# Shaping a nanobody against a single-stranded DNA-binding protein

The starting design was a 122-residue nanobody, modelled against a helix, a strand and the adjoining loops of a single-stranded DNA-binding protein from Bacillota. Every structure and every effect on binding described here was computed, not measured.

Target sequence: MENNHVELKGTLTRNIEVSKSQKGNSFTKFTLKCLRDDQGTRFDYVGCIAFSEIAEELEKVGTSNTKFKIIGNLQTSSYKKDDQKIYSMNVVVESFELSNE

Starting nanobody: EVKLVESGGGLVQPGGSLRLSCAASGFTFSTYYMAWYRQTPGKQRDLVADIAGDKYTNYGDSVKGRFTISRDNTKNTVYLQMNSLKPEDTAVYYCTAQKYIYNPNYKPPPSWGQGTQVTVSS

Backbone model:
């Protein structure tokens, strides 16, 4: 999407695990460890989510320390906890490829 | 340029075993989807087995339990161990390589080896 476009390259912190929604749709939430600086000493841990066929394809190859390049968009969500609205932001995956570092 | 060279084919009796090898070069081997296909005369090429990443393998129904795909990233080689061979397994076996990518708007075409003949006959 031109108005909302994210490209990330990073490393999985855990194996991809696909879950099913109540309607039976596949999804997975995962964290991508992204390098922040050239010295390799700072990282960003970026929350990502994938749905349907994308989630299933990620599960096929995604294990701890697998490297991906992903293209997606930022989306927010919220939920209530203890009378407070809690916000989160995730990259929703549109496409991916295995990365060669 | 992607280069795939199959070897290990030959003539074998029913119930025998063969191990096919496919030596690969010209790409980053560990990030590719690799597969074996086979073709009998007058028929389409059929998927035999494929492998990607660290854990993904899949097999055609007619070879499950008899064939095993594996790979060695240090040798840039994919293998097909074929046990309990049957005359129906007679075919030319092809190695393929394809970049592992999911993109709804783009699918890179696979690269193909030249094939190795497997003949299972009494």

Numbering runs sequentially along each chain, without an antibody scheme. In the binder's CDR3 loop, Y100 and Y102 paired their backbones with target L98 and F96, while their side chains hydrogen-bonded to target E57 and E53 on the helix. CDR2 lay near target E59, K60 and T63, and CDR1 met target L98, S99 and N100. Each trial edited the working design, meaning the best nanobody so far.

## The CDR3 tyrosines and the flanking loops

Trial 1 built K55->H, Y100->L and Y102->I into the starting design and gave a weaker predicted binder. The aliphatic replacements lacked the tyrosines' rings and the hydroxyls that had reached the target's glutamates. The variant could not be placed reliably, so its new contacts were unknown.

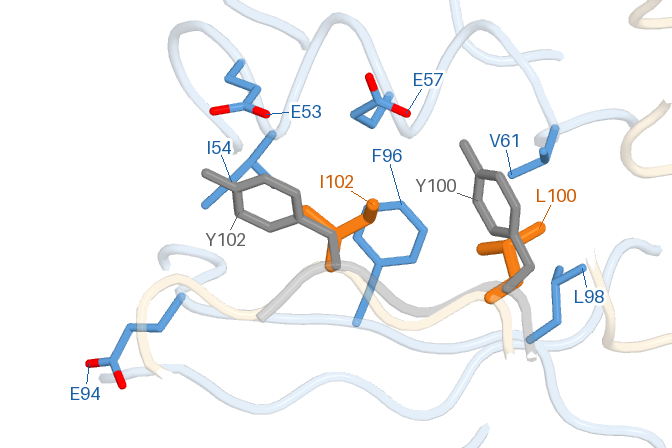
Y102->I and Y100->L near target E53, E57, F96 and L98, with old side chains gray, new ones orange and target residues blue. The close-ups each come from a single predicted structure, whose polar contacts are dashed; the text goes by what most predictions agree on, which may be fewer bonds.

Trial 2, with T31->L, Y56->I and Y100->L, was dropped for poorer predicted binding. Binder T31 had rested against target L98, S99 and N100, and binder Y56 against target K60. All three loops changed together and no dependable pose emerged, so no single edit could be blamed.

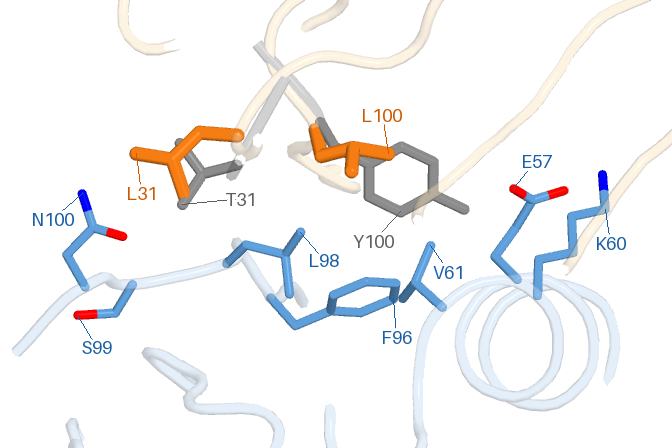
Y100->L and T31->L beside target E57, V61, L98 and N100.

In trial 3, the model suggested that K55->G, Y56->W and Y102->F hindered recognition. Phenylalanine kept the ring but not the hydroxyl that had bonded to target E53, while glycine removed a side chain lying against target T63. Either loss might have mattered, but the variant's placement was uncertain.

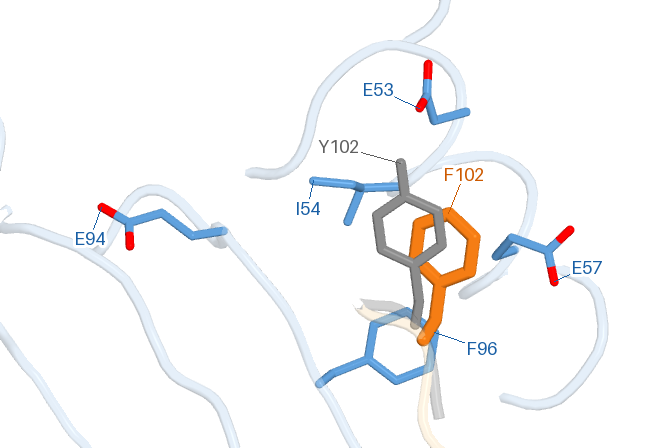
Y102->F among target E53, I54, E57 and F96.

Relative to the working design, K55->E and Y102->N in trial 4 weakened the predicted interaction. Binder K55 had hydrogen-bonded to the backbone of target E59, and glutamate reversed its charge. Asparagine was probably too small and polar to cover target I54 and F96, though there was no trustworthy pose to confirm this.

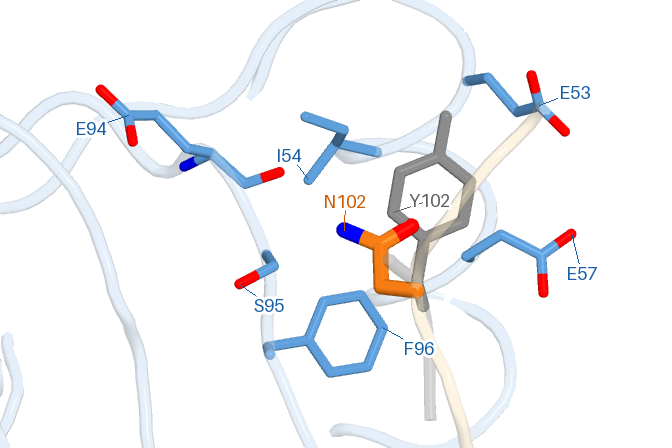
Y102->N, laid onto the earlier design's pose, near target E53, I54 and F96.

For T28->R and D54->N in trial 5, the computed verdict was unfavorable. Binder T28 had touched target N100, and binder D54 had hydrogen-bonded to target T63. Even with both CDR3 tyrosine contacts left unedited, the model found no convincing arrangement.

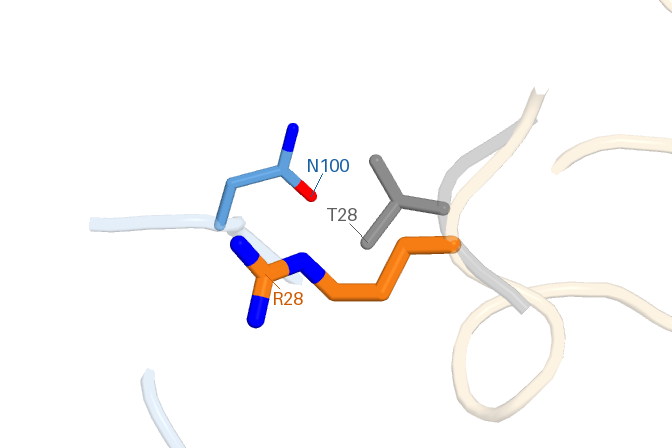
T28->R beside target N100.

Trial 6 introduced T28->L, Y100->R and N103->S, producing a weaker binder in the model. Binder Y100 had lain against target V61, F96 and L98, a nonpolar patch likely to suit a charged arginine poorly. The other edits altered residues touching target N100 and S95, however, and the complex remained unresolved.

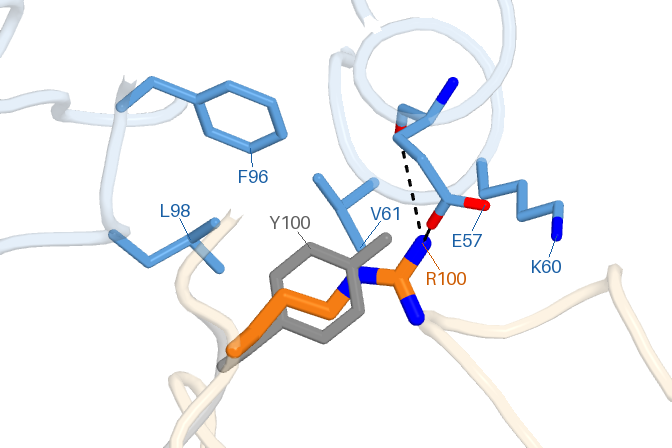
Y100->R near target E57, V61, F96 and L98.

Trial 7, combining Y56->W and Y102->S, was discarded because it was expected to bind worse. Serine retained a hydroxyl but lacked tyrosine's reach toward target E53 and its broad face for target I54 and F96. Tryptophan added bulk at the position facing target K60. No clear pose showed which mattered.

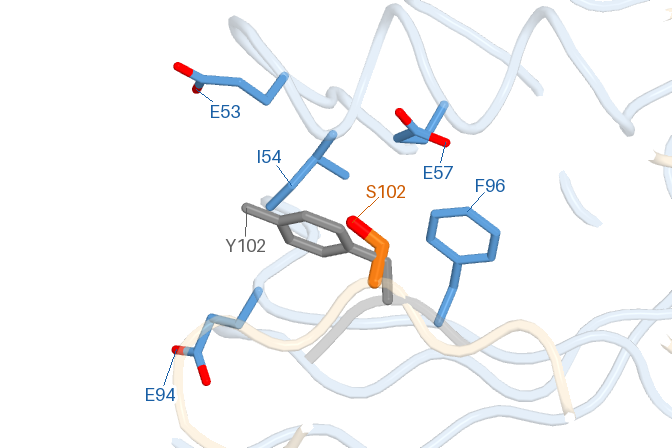
Y102->S with target E53, I54, E57 and F96.

Modelling of trial 8 suggested that D54->L and Y102->L impaired recognition. Leucine side chains cannot form hydrogen bonds like those the old residues made to target T63 and E53. That explanation remained an inference, since the binder's position was again in doubt.

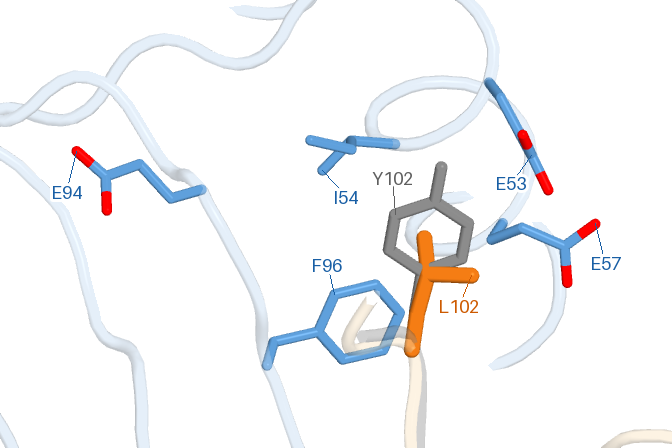
Y102->L with target E53, I54, E57 and F96.

## Along the target strand

In trial 9, A52->I and P104->H made the computed interaction weaker. Binder A52 and P104 had only grazed target V61 and E94, so the old contacts explained little, and the new ones could not be established. Crowding, or the loss of proline's stiffness, was a possible cause.

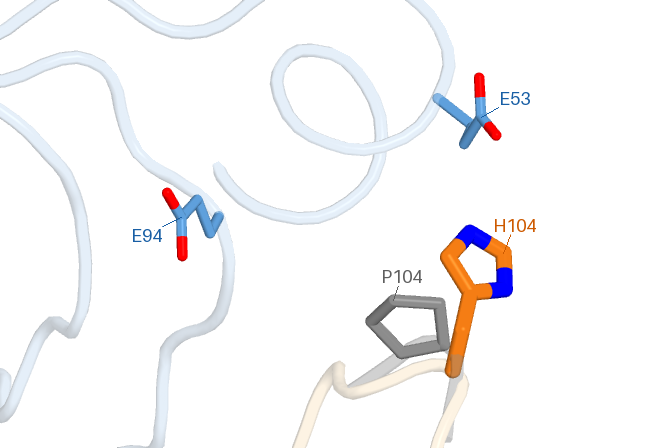
P104->H near target E53 and E94.

For Y100->M and Y102->M in trial 10, the predicted verdict was about neutral, and the working design stayed unchanged. Binder M100 lay against target V61 and L98, and binder M102 against target E53, I54 and F96. The side-chain hydrogen bonds disappeared, but both backbone pairings survived. Elsewhere, binder Y56 gained contact with target E59, and binder T31 lost target N100. Backbone pairing and flexible nonpolar packing apparently could sustain this site without the hydroxyls.

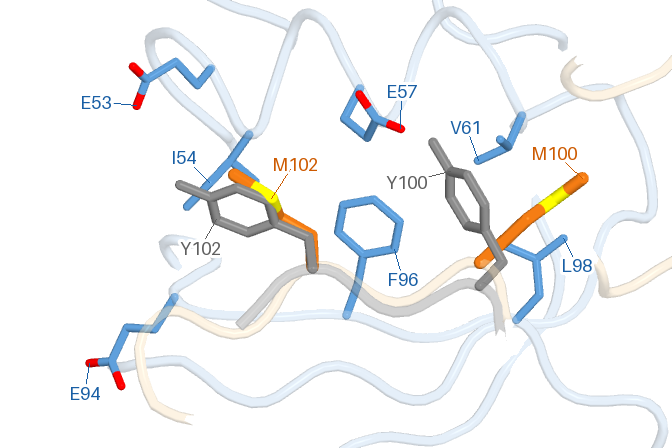
Y102->M and Y100->M among target E53, I54, V61, F96 and L98.

The trial 11 variant, carrying K99->Y and P104->K, was the weaker predicted binder. Binder K99 had formed a salt bridge with target E97, which a neutral tyrosine could not reproduce. Proline was also removed again, and without a reliable structure the two explanations stayed entangled.

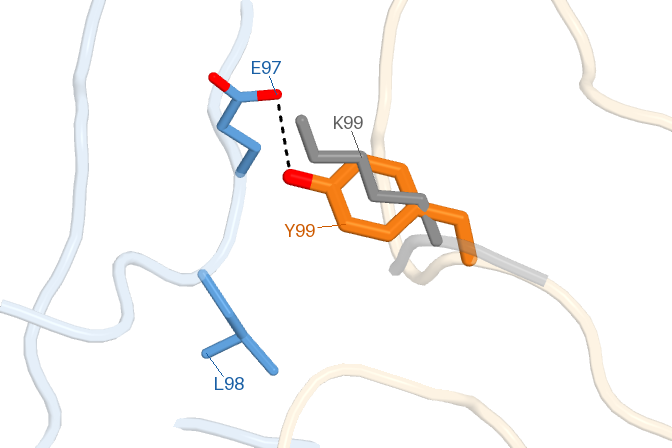
K99->Y beside target E97 and L98.

## CDR1 and the neighboring nonpolar patch

Trial 12, with T28->D and Y33->R, was a keeper: it was predicted to bind better and became the working design. Where threonine had simply touched target N100, binder D28 added a hydrogen bond, a natural pairing of carboxylate and amide. Binder R33, like the tyrosine before it, made no lasting target contact. The new bond was a plausible source of the gain, but neither edit was tested alone.

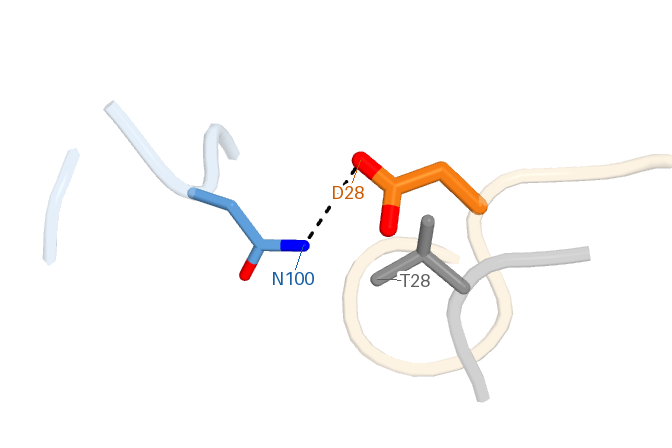
T28->D beside target N100.

The model suggested that S30->Q, K99->R and Y100->M in trial 13 hindered recognition. Binder Q30 lost the hydrogen bond that serine had made to target N100, while binder R99 preserved the salt bridge to target E97. Binder M100 kept its backbone pairing but gave up target E57 and F96. Binder T31 and Y102 also lost contacts, and a new salt bridge from binder R33 to target E57 evidently did not compensate.

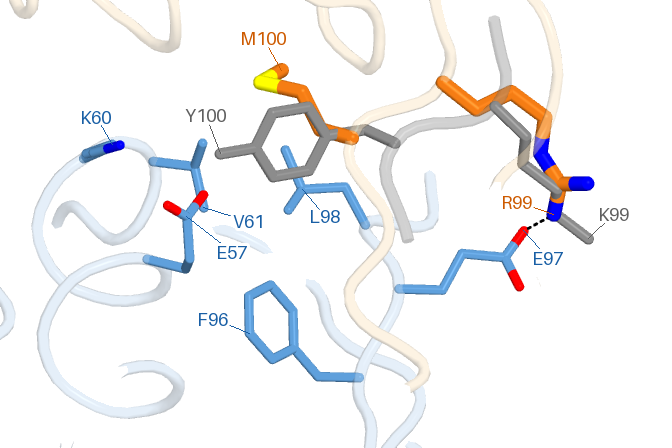
Y100->M and K99->R near target E57, F96, E97 and L98.

Compared with the working design, T31->Q, Y100->I and Y102->L in trial 14 weakened the modelled interaction. Both backbone pairings held, and binder L102 retained the tyrosine's packing partners. However, the hydrogen bonds to target E53 and E57 vanished, binder I100 missed target F96, and binder positions 30 and 31 loosened their hold on target N100. Several small losses probably added up.

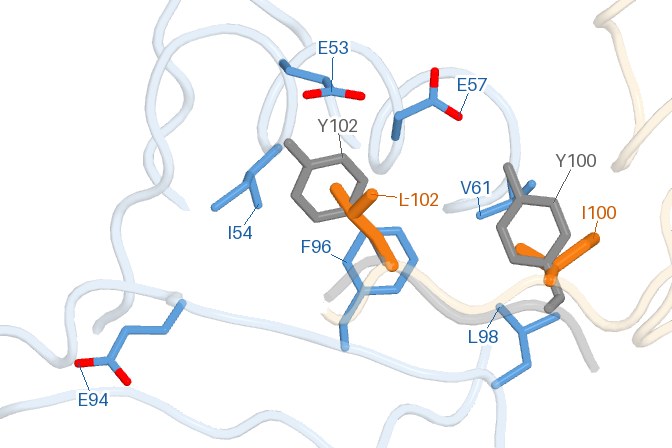
Y102->L and Y100->I among target E53, E57, V61 and F96.

For S30->Y and Y100->F in trial 15, the computed verdict was favorable, and both edits were carried forward. Binder F100 lost the hydrogen bond to target E57 but still covered target V61, F96 and L98, whereas methionine and isoleucine had missed F96. Binder Y30 traded serine's hydrogen bond for a light touch on target L98 and N100, and binder T31 and Y102 lost contact with target N100 and E57, respectively. These contacts did not explain the gain, although they suggested that a ring alone could serve at position 100.

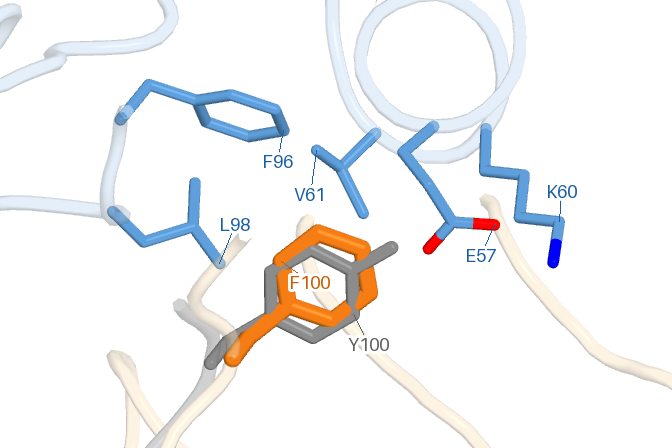
Y100->F with target E57, V61, F96 and L98.

## CDR3 within and beyond the contact surface

Trial 16 built K107->P and P108->A into the working design and yielded a weaker predicted binder. Neither position held a persistent target contact before or after. Shifting the proline by one residue may have changed the loop's preferred shape.

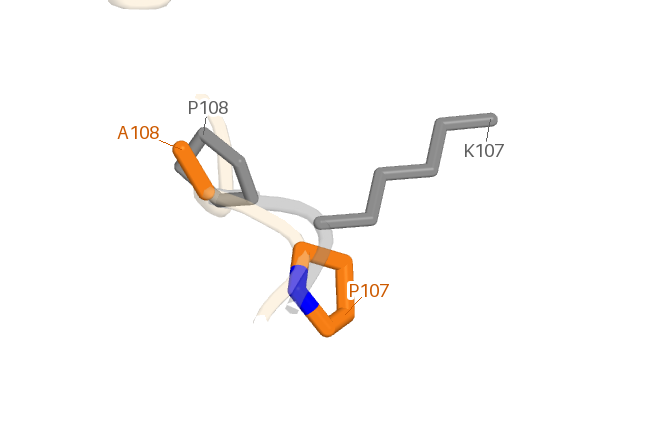
K107->P and P108->A, with no target residue close enough to be drawn.

Trial 17, pairing F100->Y with N105->Y, was dropped for worse computed binding. Binder Y100 regained hydrogen bonds to the side chain and backbone of target E57, while position 105 had no stable target contact with either residue. The contacts offered no reason for the decline.

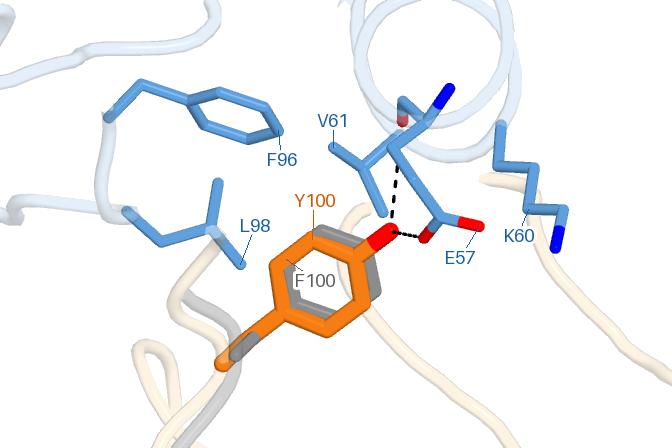
F100->Y near target E57, V61, F96 and L98.

In trial 18, the model suggested that F100->Y, I101->S and P108->A enhanced recognition, and all three entered the working design. Binder Y100 again bonded to target E57, and binder A108 stayed out of regular contact. Binder S101 touched target E97 as isoleucine had, perhaps suiting that charged neighbor better. Binder Y30, T31 and K99 gained packing against target L98, N100 and E97, respectively. The other two edits had each appeared in a losing variant, which made I101->S a candidate for the gain without isolating it.

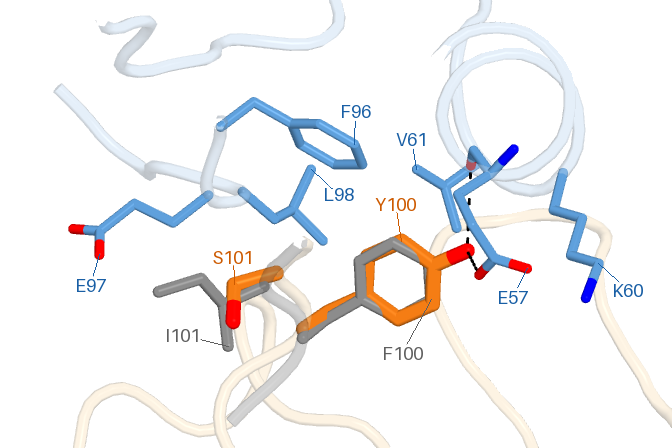
F100->Y and I101->S beside target E57, F96, E97 and L98.

Relative to that design, P104->R and Y106->R in trial 19 made the predicted interaction weaker. Binder P104 had brushed target E94, whereas R104 brushed target I54, and position 106 had no firm target contact either way. Neither arginine found a salt bridge, so any cost to loop shape seemingly went unrepaid.

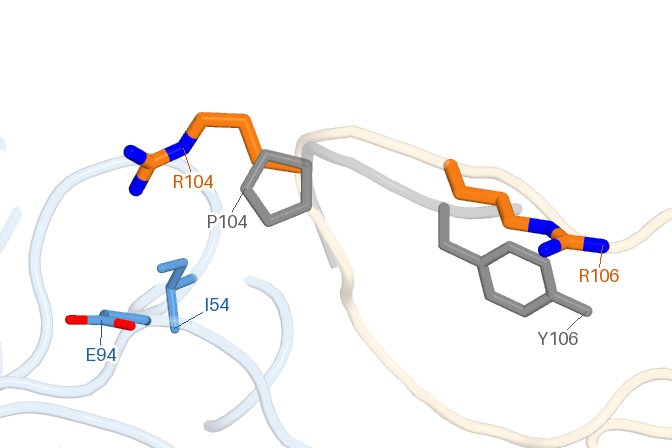
P104->R and Y106->R with target I54 and E94.

## The interface as a whole

The best design came from trial 18: EVKLVESGGGLVQPGGSLRLSCAASGFDFYTYRMAWYRQTPGKQRDLVADIAGDKYTNYGDSVKGRFTISRDNTKNTVYLQMNSLKPEDTAVYYCTAQKYSYNPNYKAPPSWGQGTQVTVSS

It carried T28->D, S30->Y, Y33->R, I101->S and P108->A. Its predicted binding was far better than that of the starting design, and its interface was modelled with moderate confidence.

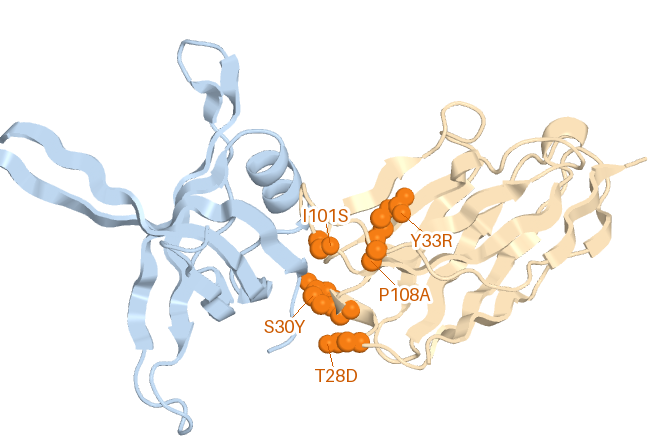
The final complex, with the target pale blue, the binder pale orange and side chains that differ from the start as orange spheres.

The predictions favored a binder whose positions 100 and 102 paired their backbones with target L98 and F96 and covered the nonpolar surface between strand and helix. Tyrosine or phenylalanine suited position 100, and tyrosine suited 102, although methionine at both was tolerated. Around this core, the favored combination placed binder K99 and a small polar residue at 101 beside target E97, a hydrogen-bond acceptor at 28 beside target N100, and binder Y30 and T31 against target L98 and N100. Binder K55 and Y56 remained against target E59, K60 and T63.

The predictions disfavored variants with branched aliphatic residues at binder position 100 or 102, arginine at 100, or small polar residues at 102, as well as every variant that replaced binder P104. Since all those edits came with others, they mark combinations to avoid more firmly than individual residues.